Substitutions in a minibinder against an excalibur calcium-binding domain-containing protein

The target was an excalibur calcium-binding domain-containing protein from Rhodobacterales.

Target sequence: MSKLRIALVSLVGALALSACNTPKALQSRYDTMSTASLWIEHGSTLTEPLALAFVEAELGMRGETSNRSDYIGRRTASAYRQSLYTRSASPVYDRNCSDFPSAAAAQQFFLRSGGPVSDPHGLDRDGDGFACEWGRSVSQWANAGRTRVAREMAAISRPRVTASRTCYTGPRGGRYTITSSGNRNYGGC

Starting binder sequence: MSEEEIERKIAARENVLDDLRQIITESGNPNLREWAREELAVRVPDYERFMREYDRLEAARRAA

All structures and binding outcomes described here were predicted by computation rather than measured.

The first mutant carried R43K in the binder's second helix, where Arg43 had formed salt bridges with target Asp31 and Glu58. For binding to the target, R43K was predicted to be detrimental. The mutant could not be placed reliably, and the starting design remained the current lead. Lysine kept the charge, so arginine's reach and broad guanidinium group probably mattered.

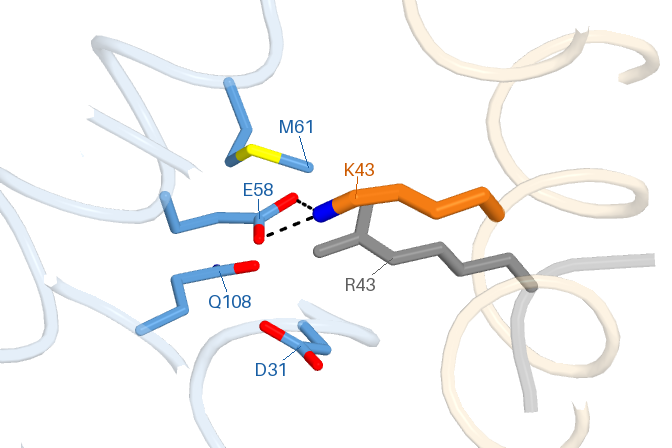
R43K beside target Asp31 and Glu58, with the old side chain in gray, the new one in orange and target residues in blue. Throughout, dashed lines are the polar contacts of just the one model drawn; only those that persist from model to model count as bonds in the text.

N31E replaced binder Asn31, a second-helix residue that only grazed target Phe109 and His121. With this substitution, the binder was expected to bind more strongly, and the mutant became the current lead. Glu31 packed against Phe109 and hydrogen-bonded to His121, suggesting that the longer side chain reached partners that asparagine could hardly engage.

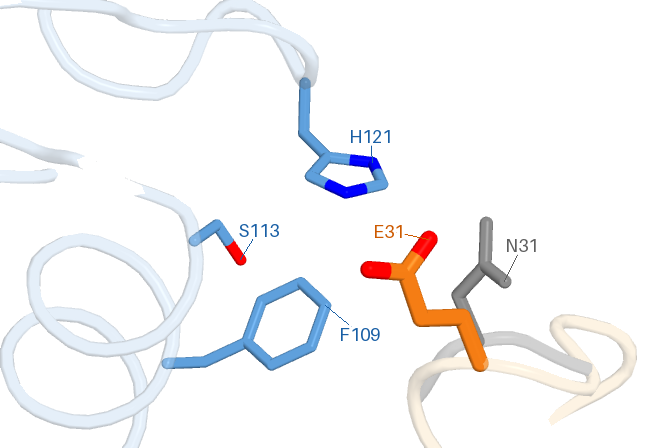
N31E with target Phe109, Ser113 and His121.

L32Y altered the neighboring binder residue, Leu32, which packed against target Phe100 and Phe109. In this mutant, the binder's modelled hold on the target was far weaker, and Leu32 was retained. No dependable binding pose emerged. The rigid tyrosine ring may have been too bulky for the space beside these phenylalanines.

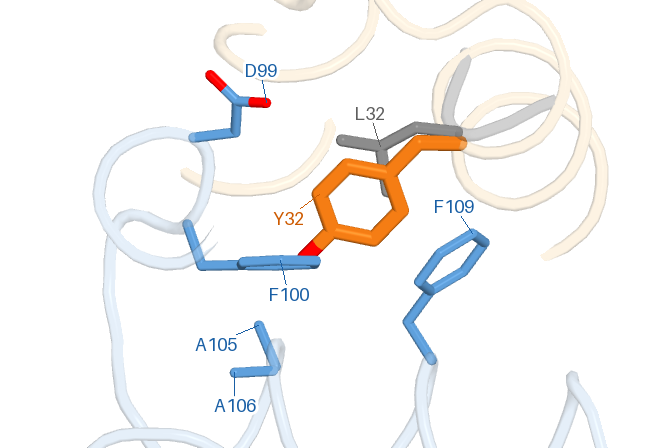
L32Y overlaid on the earlier pose, with target Phe100 and Phe109.

In the first helix, I23E replaced binder Ile23, which rested on target Pro101. After I23E, the binder was predicted to hold on far more loosely than the current lead. The mutant had no well-defined position on the target. A charged carboxylate was probably a poor replacement for a hydrocarbon side chain covering the proline ring.

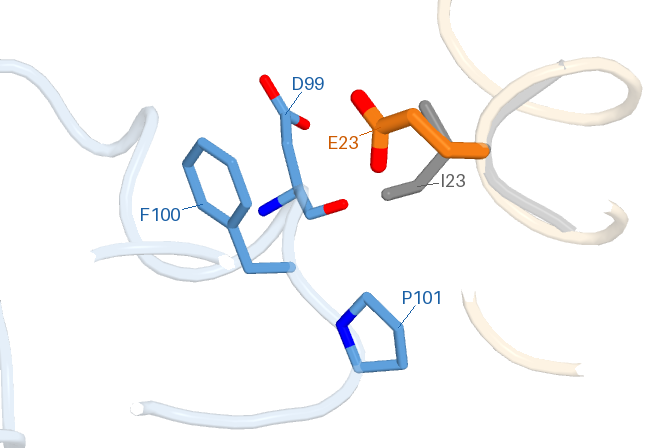
I23E overlaid on the earlier pose, with target Asp99, Phe100 and Pro101.

One helical turn away, D19N changed binder Asp19, which also packed on target Pro101. Applied to the current lead, D19N was predicted to be detrimental to binding. Asn19 still lay against Pro101, so the contacts did not explain the decline. Because the two residues are similar in size, the negative charge may have contributed.

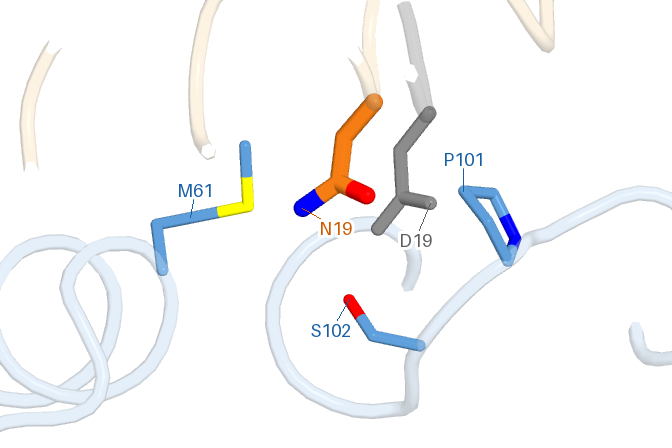
D19N with target Met61, Pro101 and Ser102.

E39Q replaced binder Glu39, whose negative charge in the second helix lay near target Asp31 and Glu58. For predicted binding, the substitution was highly beneficial, and this mutant, which also carried N31E, became the current lead. Gln39 hydrogen-bonded to target Gln27 and Asp31, although binder Arg43 lost a hydrogen bond to target Gln108. The neutral amide probably relieved repulsion while providing a hydrogen-bond donor for the acidic patch.

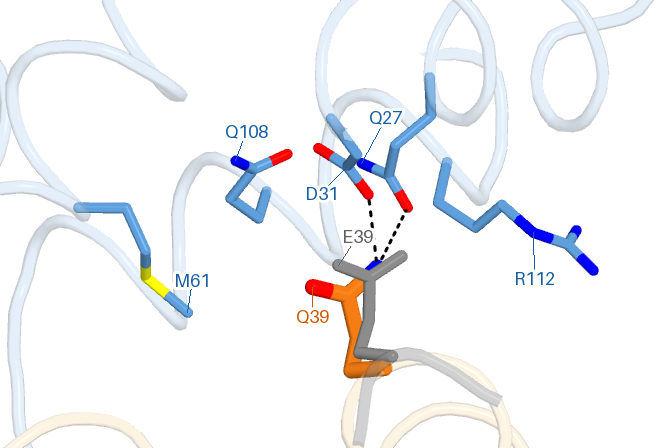
E39Q with target Gln27, Asp31 and Gln108.

L32I returned to binder Leu32 and its packing against target Phe100 and Phe109. Edited in this way, the binder was expected to bind more strongly, and L32I joined N31E and E39Q in the current lead. Ile32 kept both phenylalanine contacts and also reached target Asn96 and Asp99. Binder Gln22 settled onto target Pro101, and binder Ser27 hydrogen-bonded to Asp99, while binder Glu31 and Val42 lost their packing on target Phe109 and Asp31, respectively. Branching nearer the backbone may have seated this part of the binder better.

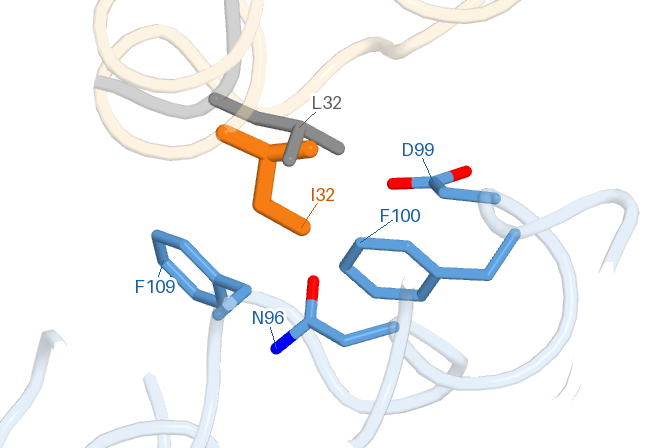
L32I with target Asn96, Asp99, Phe100 and Phe109.

A11R replaced binder Ala11, a first-helix residue with no persistent target contact. In the A11R mutant, the computed hold on the target was essentially unchanged, and the substitution was not carried forward. Arg11 found no lasting partner either, presumably because this position lay outside the interface.

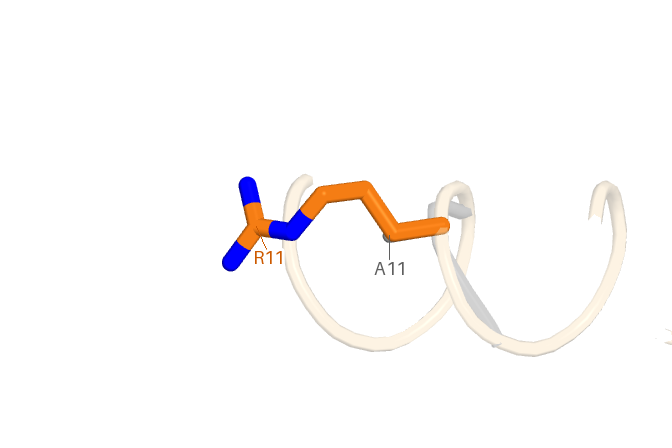
A11R with the earlier binder overlaid on the new pose and no target residue near enough to be drawn.

A12L enlarged binder Ala12, which only brushed target Arg62. After A12L, the binder was predicted to hold on about as tightly as the current lead, which was retained. Leu12 made only glancing contact with target Arg62 and Gly63, probably too little to matter. Elsewhere, binder Arg8 gained a salt bridge with target Glu64, and binder Gln39 lost its hydrogen bond to target Gln27.

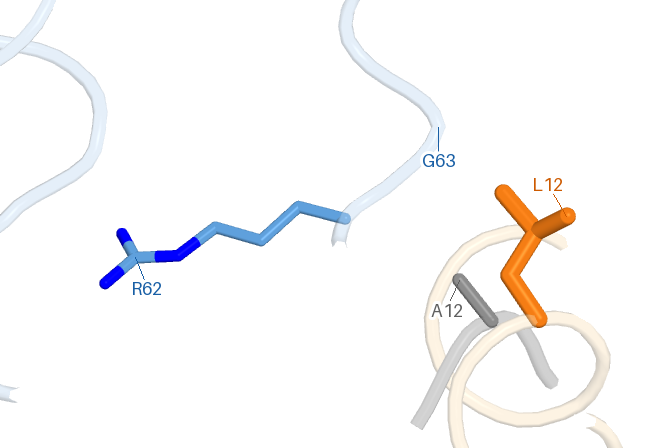
A12L with target Arg62 and Gly63.

D19G removed the side chain of binder Asp19, which lay against target Pro101. This substitution was predicted to be highly detrimental to binding. Gly19 scarcely reached the proline, and binder Gln22 also lost its packing there. Besides leaving Pro101 less covered, glycine may have destabilized the first helix.

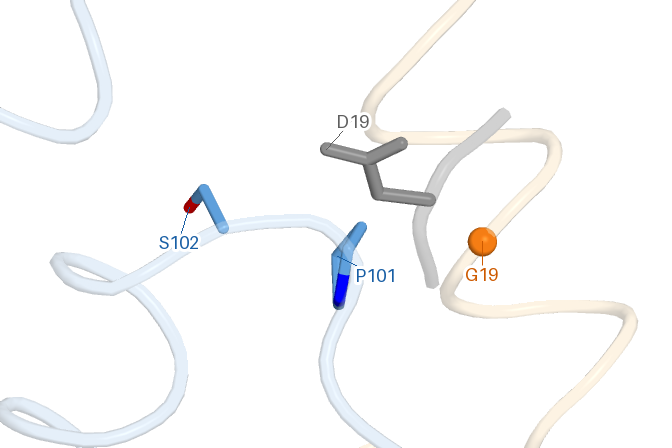
D19G with target Pro101 and Ser102.

E38Q neutralized binder Glu38, which formed a salt bridge from the second helix to target Arg112. For binding to the target, E38Q was computed to be detrimental. Gln38 kept a hydrogen bond to Arg112, and binder Arg43 regained one to target Gln108, but these apparently did not compensate for the lost charge pair. The exchange favored at binder position 39, near acidic residues, was thus disfavored opposite an arginine.

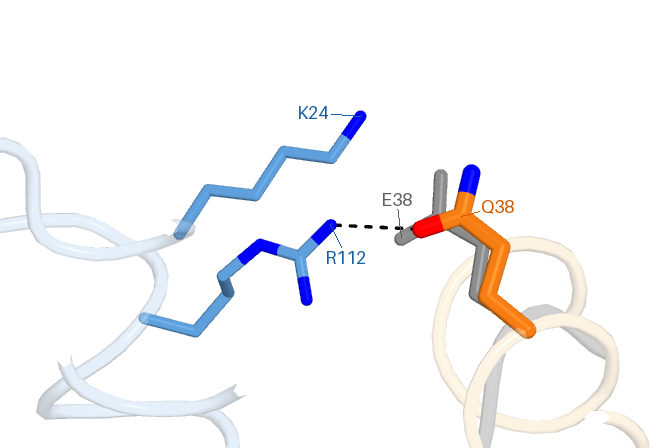
E38Q with target Lys24 and Arg112.

D19R reversed the charge of binder Asp19 at its contact with target Pro101. With this substitution, the binder was expected to bind far less strongly. Arg19 still packed on Pro101 and hydrogen-bonded to the backbone of target Ser98, but the pose shifted. Among other changes, binder Glu34 gained salt bridges with target Lys24 and Arg112, while binder Val16 and Gln22 lost their packing on target Met61 and Pro101, respectively. The long side chain may have displaced the first helix. Taken with the asparagine and glycine mutants, this suggested that both the size and the charge of aspartate suited the site.

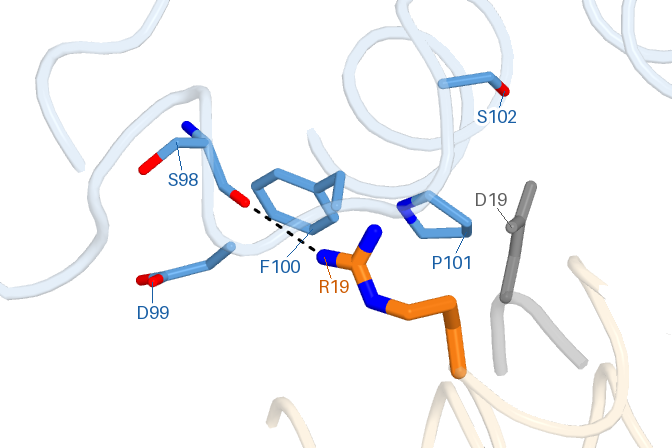
D19R with target Ser98, Phe100 and Pro101.

I32M replaced binder Ile32, which packed against target Asn96, Asp99, Phe100 and Phe109. In this mutant, the binder's predicted hold was far weaker. Met32 kept these contacts except that with Asn96, while binder Gln22 and Ser27 lost the interactions gained with L32I. Binder Glu31 regained target Phe109, and binder Glu38 formed a salt bridge with target Lys24. Since both methionine and tyrosine fared poorly, the site appeared to prefer a compact, branched aliphatic residue.

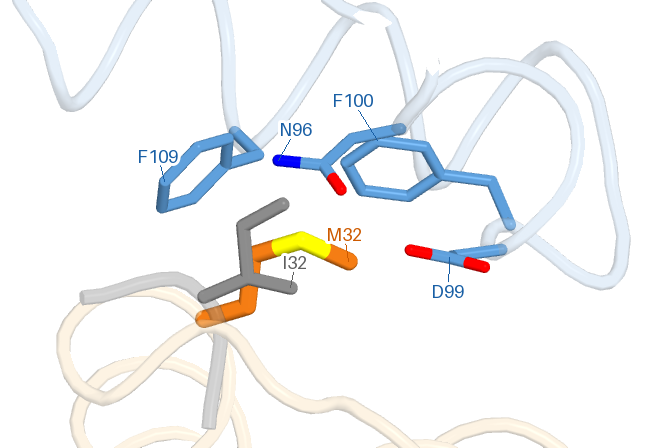
I32M with target Asn96, Asp99, Phe100 and Phe109.

R43N replaced binder Arg43, which formed salt bridges with target Asp31 and Glu58 and packed on target Met61. After R43N, the binder was predicted to hold on far more loosely than the current lead. As with lysine, no reliable pose was obtained. Short and uncharged, asparagine probably could neither span the acidic pair nor offset its charge.

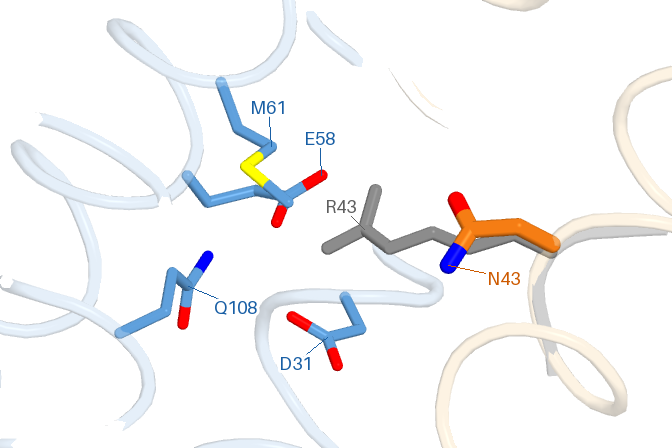
R43N overlaid on the earlier pose, with target Asp31, Glu58 and Met61.

E31L changed binder Glu31, which packed against target His121 and hydrogen-bonded to it. Applied to the current lead, E31L was predicted to be detrimental to binding. Leu31 preserved the packing but not the hydrogen bond. Together with N31E, this suggested that the position benefited from both reach and a polar tip.

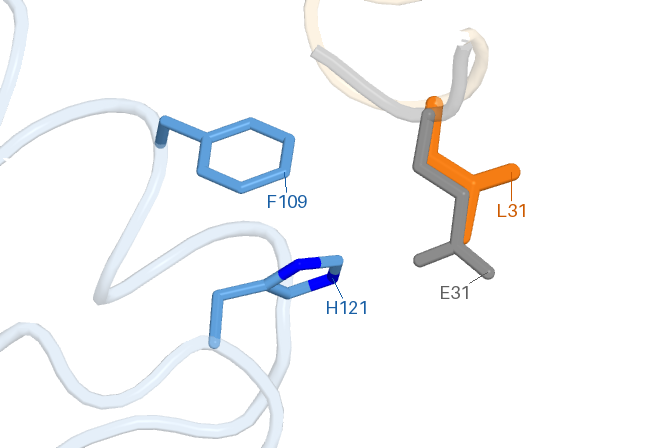
E31L with target Phe109 and His121.

The best design overall combined N31E, L32I and E39Q. It had a confidently modelled interface and was predicted to bind far better than the starting binder.

Final binder sequence: MSEEEIERKIAARENVLDDLRQIITESGNPEIREWAREQLAVRVPDYERFMREYDRLEAARRAA

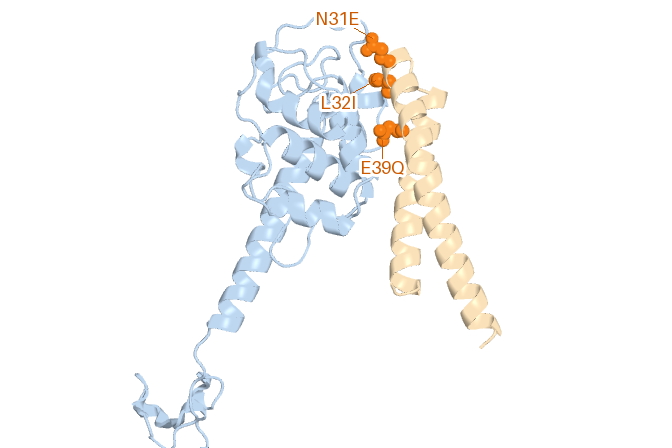
The final complex, with the target in pale blue, the binder in pale orange and side chains that differ from the start as orange spheres.

Against this target, the predictions favored a closely fitted nonpolar contact, with binder Ile32 on target Phe100 and Phe109 and binder Ile23 on target Phe100 and Pro101. Binder Trp35 also packed on Phe109 and nearby residues, but was never varied. Around these contacts, they favored matched polar side chains on the binder: arginine at 43 for target Asp31 and Glu58, neutral glutamine at 39 for target Gln27 and Asp31, glutamate at 38 for target Arg112, glutamate at 31 for target His121, and aspartate at 19 against target Pro101.

The predictions disfavored an aromatic or long, flexible residue at binder position 32, an acidic residue at 23 or 39, and a shorter side chain at 43. They also disfavored giving up the carboxylate at 19, 31 or 38. The larger side chains tried at binder positions 11 and 12 offered no predicted advantage.